# Fitting a nanobody to a UspA domain

A surface that mixes exposed hydrocarbon, charged side chains and open loop backbone poses a chemical problem: a partner must cover the greasy parts without stranding polar groups away from water. The site on this UspA domain-containing protein from Planctomycetaceae is such a surface. All structures and binding effects here are computed, not measured.

Target: MSGQPSSLTVVPIDFSDNTPAVLEQALLLASSPDDIRCIHVLSNQANMSPGTLWGDVDDEKRHKAVKKYFIDHYGEFNVSQNQLEVRIGSPGFVIADYAKEIKAHLIVISSHGRHGLPRLLLGSVTERVIREAHCDVYVLRTQK

Starting nanobody: EVQLVESGGGLVQAGGSLRLSCVASGITLSVEEVAWYRQPPGNERDWVATIFFGEPFYADSVKGRFTVSRDNAKNTLYLQMNSLEPEDTATYYCWDHDYNIWGQGTLVTVSS

Backbone model:
């Protein structure tokens, strides 16, 4: 009775007030918590951020900080640290590419991110994910 | 309105201490990254310290002397500056990653 394709569900994590609701919805939709694959995308801020000017701080230290923060705040959602992928780049494209790479069946994302404009129908990251995704996208309505 | 407001700068003798504050209004300070920069007179703005997902990071020139911290209940970022040296003289700026905004700065002058 085994041999069914994986039903992996990608959950973009922006650490906003919406994150708990998105995780809860993804867990309800997934067959198992083990099918959840979280991703956080760090912006590439060479022209806006001190990142490359942090002295000896490198991507490993940044990724470790993100993963620790994720577990400290969302560890009770029955997901583990190895279920969080951390990448650098443009969030919408990176999320869609990651979902394709792992052959995910579903992406669960909120309609707006941390700083979305309430009057817009969709936030810019979510709009990009919908345009680029190879799989179904479940959009959790967060504000009207 | 969205803004960051620095305070706590002033004139201090070498070896002294100051504590800077940066209060955010209209937003919650970024979880991803909040930072202190400084601009010495006639020079470019230099990185000083960052809190990145709760972890502090420091420029080599200030390690062991400066401590960055935040108080989420007060929506405030702090910089405790000890063992100040004349080369620490600068306008100190607060920066928030999520809105990519800067404060107006607070001047720190360290006299010999």
């Amino acid at each position: 009775m085994s041999g069914q394709p994986s039903s992996l569900t990608v959950v973009p994590i922006d650490f906003s007030d919406n994150t708990p609701a998105v995780l809860e919805q993804a867990l309800l939709l997934a067959s198992s918590p083990d099918d959840i694959r979280c991703i956080h995308v760090l912006s590439n801020q060479a022209n806006m951020s001190p990142g490359t000017l942090w002295g000896d701080v490198d991507d490993e230290k940044r990724h470790k900080a993100v993963k620790k923060y994720f577990i400290d705040h969302y560890g009770e959602f029955n997901v583990s640290q190895n279920q969080l992928e951390v990448r650098i780049g443009s969030p919408g494209f990176v999320i869609a590419d990651y979902a394709k790479e792992i052959k995910a069946h579903l992406i669960v994302i909120s309609s707006h991110g941390r700083h979305g404009l309430p009057r817009l129908l969709l936030g810019s990251v979510t709009e990009r994910v919908i345009r680029e995704a190879h799989c179904d996208v479940y959009v959790l309505r967060t504000q009207k | 309105e969205v803004q960051l407001v620095e305070s706590g700068g002033g004139l201090v003798q070498a070896g002294g201490s100051l504590r800077l504050s940066c209060v955010a209004s209209g937003i919650t300070l970024s979880v991803e990254e909040v930072a202190w920069y400084r601009q010495p007179p006639g020079n470019e703005r230099d990185w000083v310290a960052t809190i990145f997902f709760g972890e502090p990071f420091y420029a080599d020139s200030v390690k062991g002397r400066f401590t960055v911290s935040r108080d989420n209940a007060k929506n405030t970022l702090y910089l405790q500056m000890n063992s100040l040296e004349p080369e620490d003289t600068a306008t100190y700026y607060c920066w928030d990653h999520d809105y990519n905004i800067w404060g107006q700065g607070t001047l720190v002058t360290v006299s010999s």

Numbering is sequential along each chain, not by antibody convention. Swaps are always in the binder, and each variant is built on and compared with the incumbent, the best design so far.

## E32->V + F53->T + H97->T

In CDR1, E32 grazes the target; in CDR2, F53 nestles among target F15, H40, A65, V66 and Y69; in CDR3, H97 hydrogen-bonds to target S43. Predicted verdict: a greatly impaired binder. No reliable pose emerges, so blaming the lost phenyl ring is conjecture.

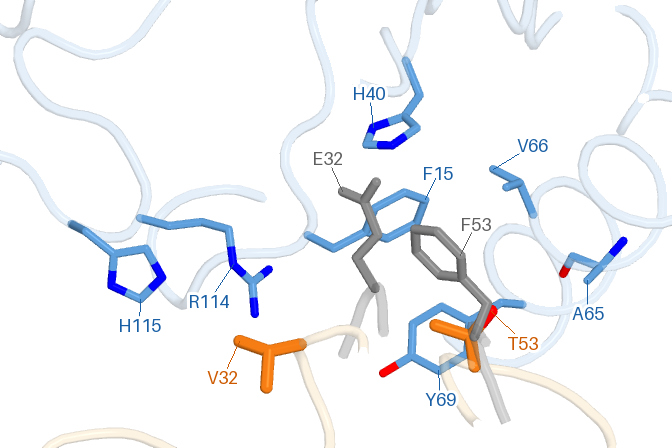
F53->T and E32->V overlaid on the earlier pose near target F15, V66 and Y69, with old side chains gray, new ones orange and target residues blue. Only one of the repeated predictions is pictured each time, with dashes for its possible hydrogen bonds; the description keeps to bonds found in a majority of the models.

## F52->I + G54->D + N100->R

In CDR2, F52 lies against target L42, W54, R62, A65 and V66, while G54 has no steady partner; CDR3's N100 touches target M48. Carrying these swaps, the nanobody is predicted to bind more strongly and becomes the incumbent.

I52 meets target V57, D54 touches target Y69 and hydrogen-bonds to H73, and R100 bonds to the target's N47 backbone. The new bonds may outweigh D54's proximity to the like-charged target D72.

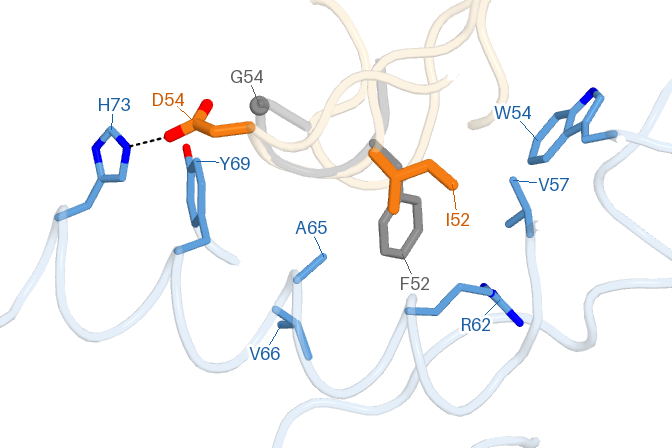
F52->I and G54->D beside target W54, V57, Y69 and H73.

## E33->M + T50->H + D54->A

CDR1's E33 touches target M48, CDR2's T50 has no steady contact, and D54 bonds to target H73. The computed effect on binding is unfavorable. M33 retains target M48 and H50 reaches target V57, but alanine cannot bond to the target histidine, a plausible cost.

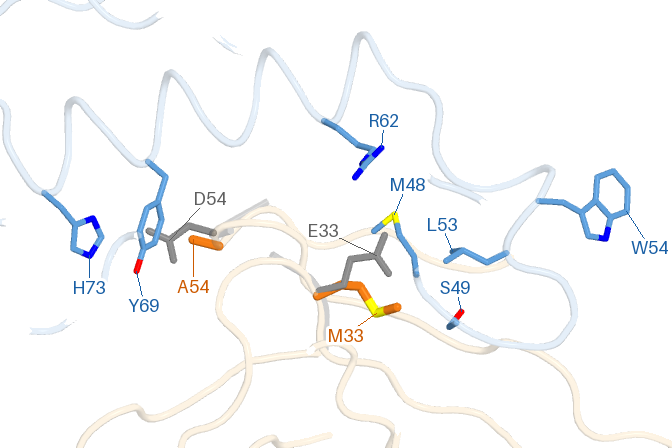
E33->M and D54->A beside target M48, Y69 and H73.

## E33->L + V34->T + H97->G

E33 and H97 both touch target M48, H97 also bonds to target S43, and CDR1's V34 has no steady partner. With these swaps in place, predicted binding rises, giving a new incumbent.

L33 spans target M48 and W54, T34 stays unengaged, and G97 hardly reaches the target. Removing the histidine may let the target loop settle closer, since binder W95 now bonds to its M48 backbone.

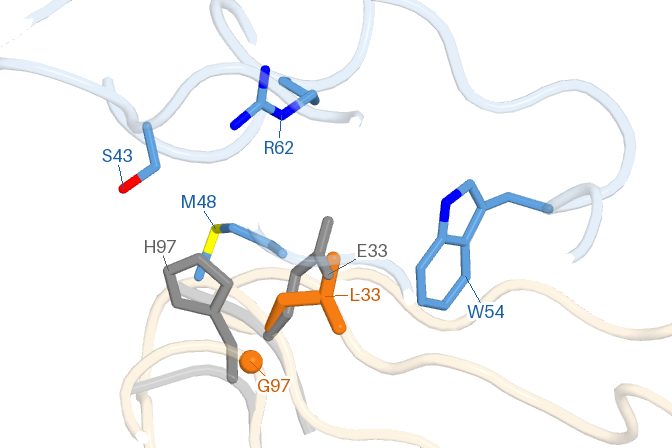
E33->L and H97->G beside target S43, M48 and W54.

## F57->Y + G97->H + R100->D

CDR2's F57 rests on target V57 and K61, G97 skims the target loop, and R100 bonds to that loop's backbone at N47 and S49. Predicted verdict: an impaired binder. H97 regains target S43, but Y57 loses target K61 and D100 disengages, perhaps because a carboxylate cannot donate hydrogen bonds.

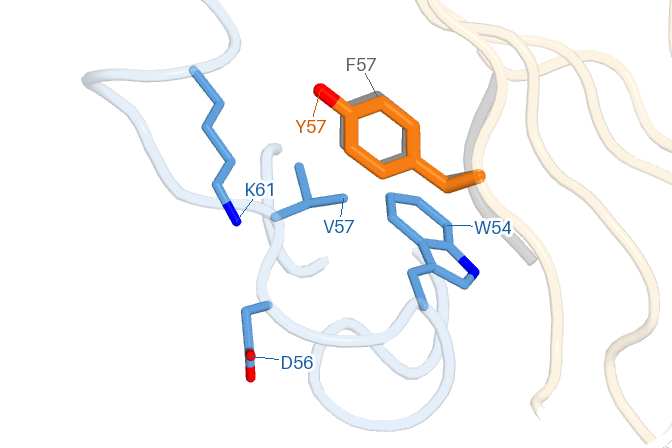
F57->Y beside target V57 and K61.

## A35->Y + G97->Y + R100->Q

CDR1's A35 has no steady contact, G97 skims target N47 and M48, and R100 holds the target backbone. Carrying these swaps, the nanobody is expected to bind far more weakly. Y35 reaches target M48 and Y97 target S43, while Q100 detaches and binder E32, L33 and Y37 lose packing. The added rings probably crowd the interface.

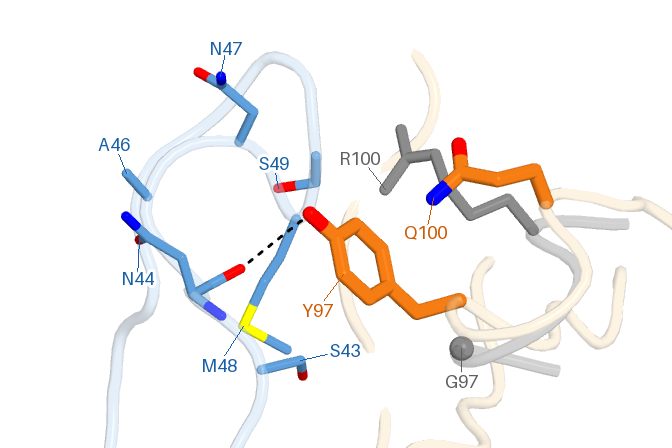
G97->Y and R100->Q beside target S43, N47 and S49.

## V31->W + T50->L + G97->V

CDR1's V31 touches target Y69 and R114, T50 touches target W54, and G97 skims target M48. The computed effect is strongly unfavorable. W31 keeps only target Y69, L50 retains target W54, and V97 finds no partner. Binder W47, I52 and W95 also lose contacts, suggesting that extra bulk shifts the fit.

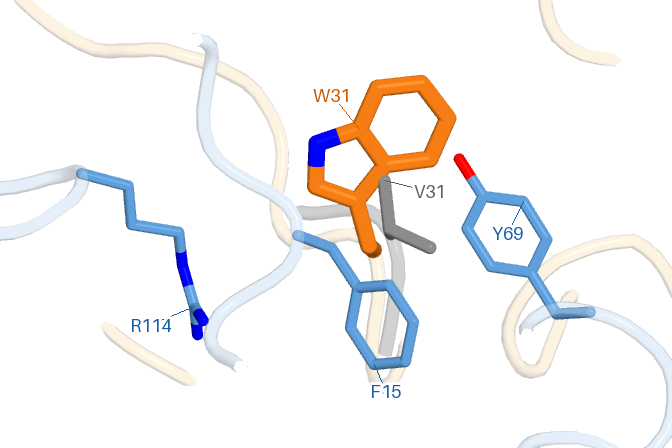
V31->W beside target F15, Y69 and R114.

## L29->Y + L33->M + F53->V

The backbone of CDR1's L29 bonds to target R114, L33 spans target M48 and W54, and F53 fills the patch around target F15 and V66. With these swaps, predicted binding falls sharply. Y29 preserves the bond, M33 trades target W54 for S43, and V53 keeps only target V66 and Y69. Valine probably underfills the patch.

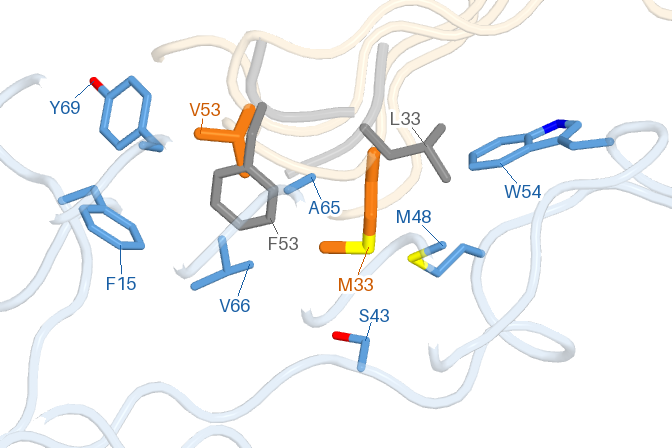
F53->V and L33->M beside target F15, M48, V66 and Y69.

## L33->E + D54->G + G97->Q

L33 covers target M48 and W54, D54 bonds to target H73, and G97 makes little contact. Predicted verdict: an impaired binder. E33 and Q97 bond to target S49 and S43, respectively, but G54 disengages and binder W95 loses its backbone bond. The serine bonds apparently fail to repay these losses.

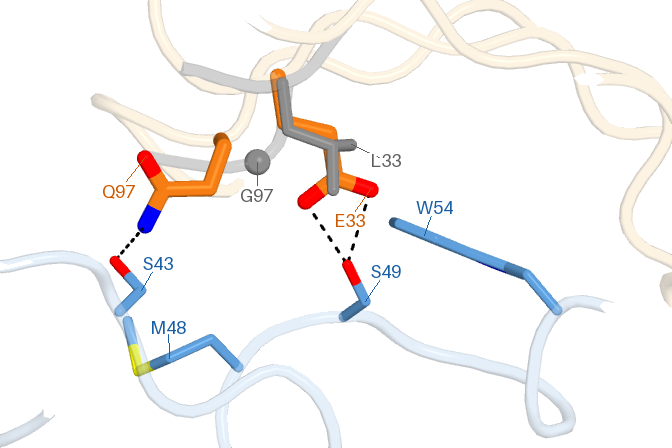
L33->E and G97->Q beside target S43, S49 and W54.

## F53->L + W95->A + Y99->R

F53 occupies its hydrophobic patch; in CDR3, W95 lines target M48, S49 and P50, and Y99 leans on target H115. Carrying these swaps, the nanobody is predicted to bind more weakly. L53 keeps target F15, V66 and Y69, A95 loses contact, and R99 only brushes target H115. Lost aromatic surface is a likely cause.

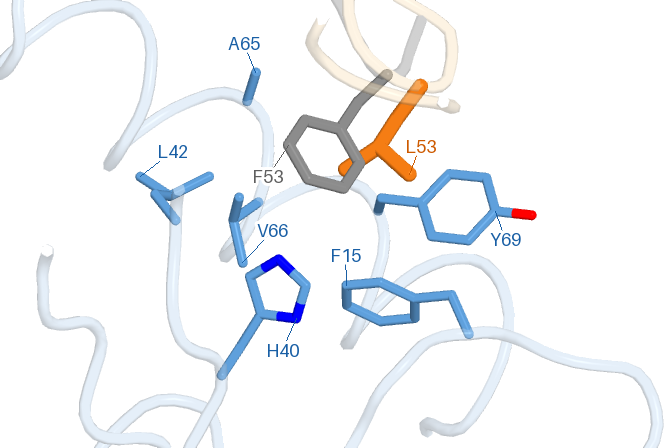
F53->L beside target F15, L42, V66 and Y69.

## V31->P + I52->F

V31 contacts target Y69 and R114, and I52 contacts target V57 and R62. The computed effect is unfavorable. P31 loses target Y69, while F52 lies along the target helix at R62, A65 and V66. Binder E32, L33 and Y37 shed contacts, so either swap may unseat neighboring residues.

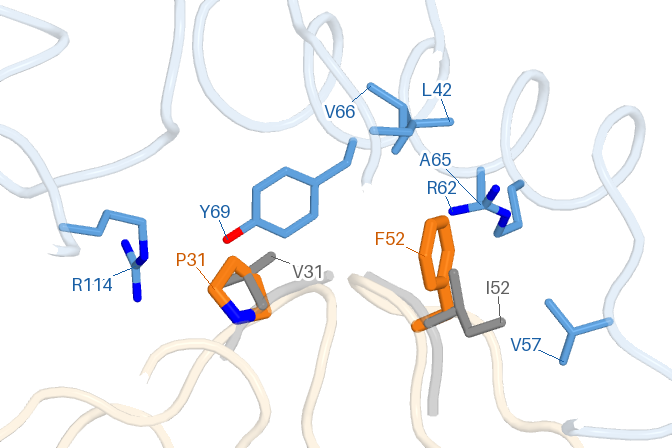
I52->F and V31->P beside target R62, V66, Y69 and R114.

## L33->M + G97->V + R100->L

L33 touches target M48 and W54, G97 skims the target loop, and R100 bonds to its backbone. With these swaps in place, modelled binding falls. M33 keeps both partners and V97 meets target M48, but L100 disengages and binder W95 loses target S49. Hydrocarbon may be a poor substitute for room and hydrogen bonds here.

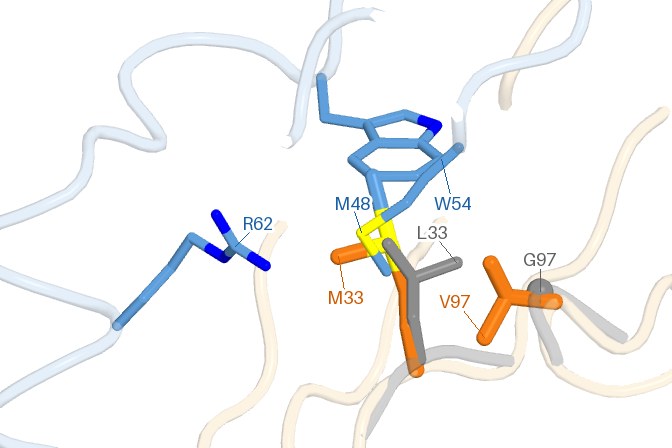
L33->M and G97->V beside target M48 and W54.

## E32->G + W95->D + D98->S

E32 forms a salt bridge with target R62 and bonds to the target's S43 backbone, W95 lines the target loop, and CDR3's D98 bonds to target H115. Predicted verdict: a greatly impaired binder. G32 and S98 merely graze the target and D95 has no partner, so several losses probably add up.

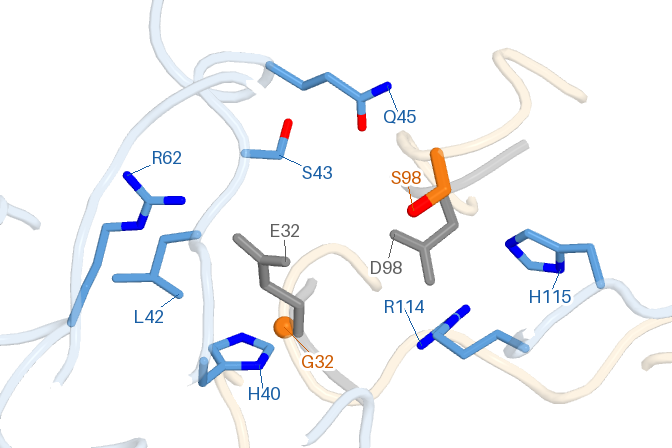
E32->G and D98->S beside target S43, R62 and H115.

## F57->Y + R100->D

F57 rests on target V57 and K61, and R100 bonds to target N47 and S49. The computed effect is unfavorable, even with G97 retained. Y57 again loses target K61, and D100 bonds only to target S49. Either loss could be responsible.

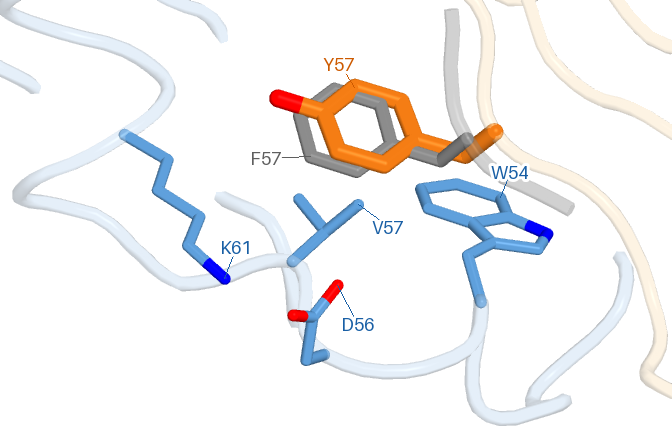
F57->Y beside target D56, V57 and K61.

## S30->Y + L33->A + R100->G

CDR1's S30 brushes target M48, L33 covers target M48 and W54, and R100 holds the target backbone. With these swaps, predicted binding stays about level, and the incumbent remains. A33 keeps both partners, while Y30 bonds to target S43 and touches target R114, possibly offsetting the contacts lost at G100.

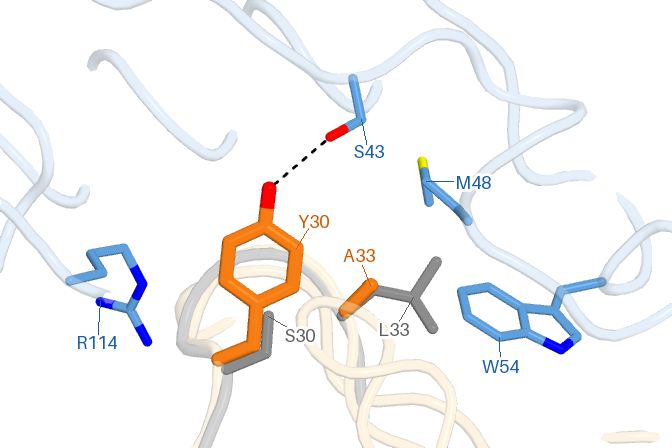
L33->A and S30->Y beside target S43, M48, W54 and R114.

## L33->G + F57->W

L33 lies against target M48 and W54, and F57 against target V57 and K61. Predicted verdict: an improved binder, and the new incumbent.

W57 retains that packing and adds a hydrogen bond to target D56. G33 barely reaches its old partners, but binder Y37 and I52 now engage target W54. The indole's hydrogen-bond donor, the room left by glycine, or both may explain the gain.

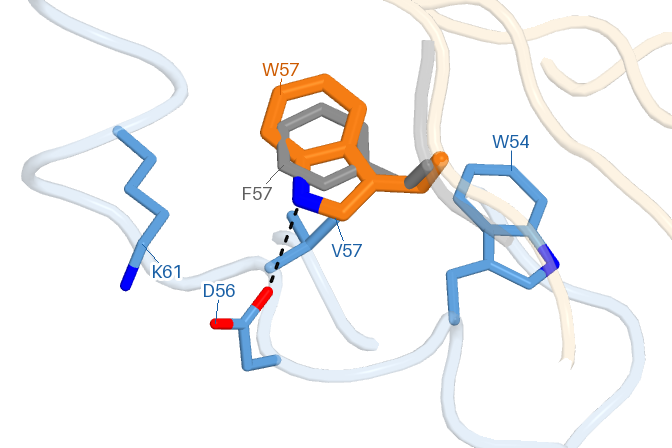
F57->W beside target D56, V57 and K61.

## I52->F + W57->F + R100->D

I52 touches target W54 and V57, W57 bonds to target D56, and R100 bonds to the target loop. Carrying these swaps, the nanobody is expected to bind far more weakly. F52 gains helix contacts, but F57 and D100 lose their predecessors' hydrogen bonds. Binder L29 and E32 lose bonds too, suggesting a displaced fit.

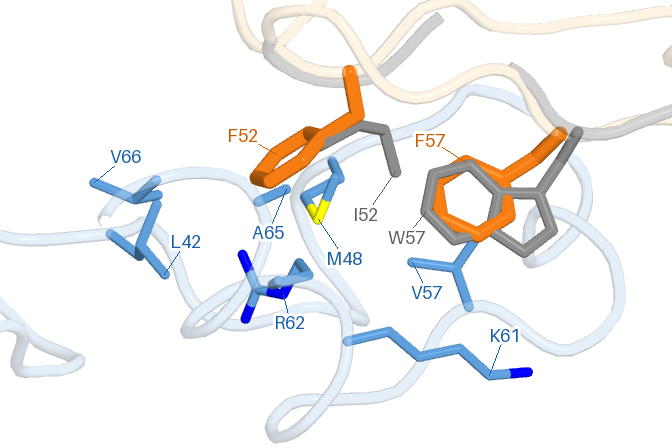
I52->F and W57->F beside target V57, K61, R62 and V66.

## T50->L + Y99->L

T50 rests on target W54, and Y99 on target H115. The computed effect is unfavorable. Both leucines keep those partners, so their own contacts explain little, although binder A35 and I52 lose touch with target W54.

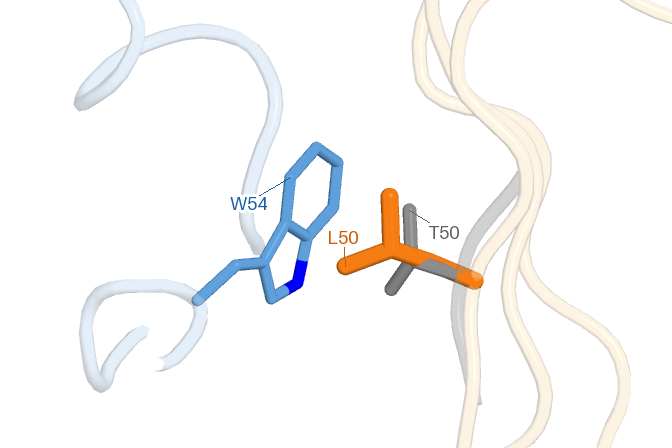
T50->L beside target W54.

## The resulting design

The best design is the L33->G + F57->W variant, predicted to bind far better than the start. Altogether it carries E33->G + V34->T + F52->I + G54->D + F57->W + H97->G + N100->R.

Final nanobody: EVQLVESGGGLVQAGGSLRLSCVASGITLSVEGTAWYRQPPGNERDWVATIIFDEPWYADSVKGRFTVSRDNAKNTLYLQMNSLEPEDTATYYCWDGDYRIWGQGTLVTVSS

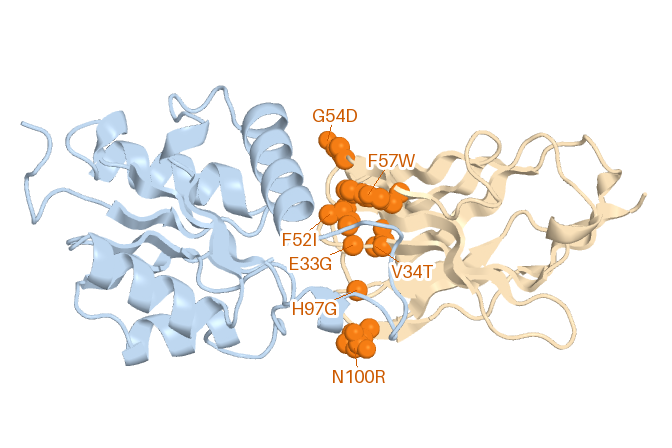
The final complex, with the target pale blue, the binder pale orange and side chains that differ from the start as orange spheres.

## What this target wants

Because the swaps come in groups, preferences at single positions are inferences. The predictions favor binder aromatics at particular sites: F53 in the patch around target F15, V66 and Y69, W57 over target V57 and K61, W95 along target S49 and P50, and Y99 against target H115. Framework Y37 and W47 help enclose target W54.

They also favor polar groups with reachable partners: E32 for the target's S43 backbone, D54 for target H73, D98 for target H115, and R100 for the target loop backbone, although that arginine appears dispensable alongside other swaps.

Elsewhere the predictions favor compact residues: glycine at binder positions 33 and 97, valine at 31, threonine at 50 and isoleucine over phenylalanine at 52. They disfavor variants that shrink F53 or W95, put aspartate at 100 or refill position 97, even when new contacts appear.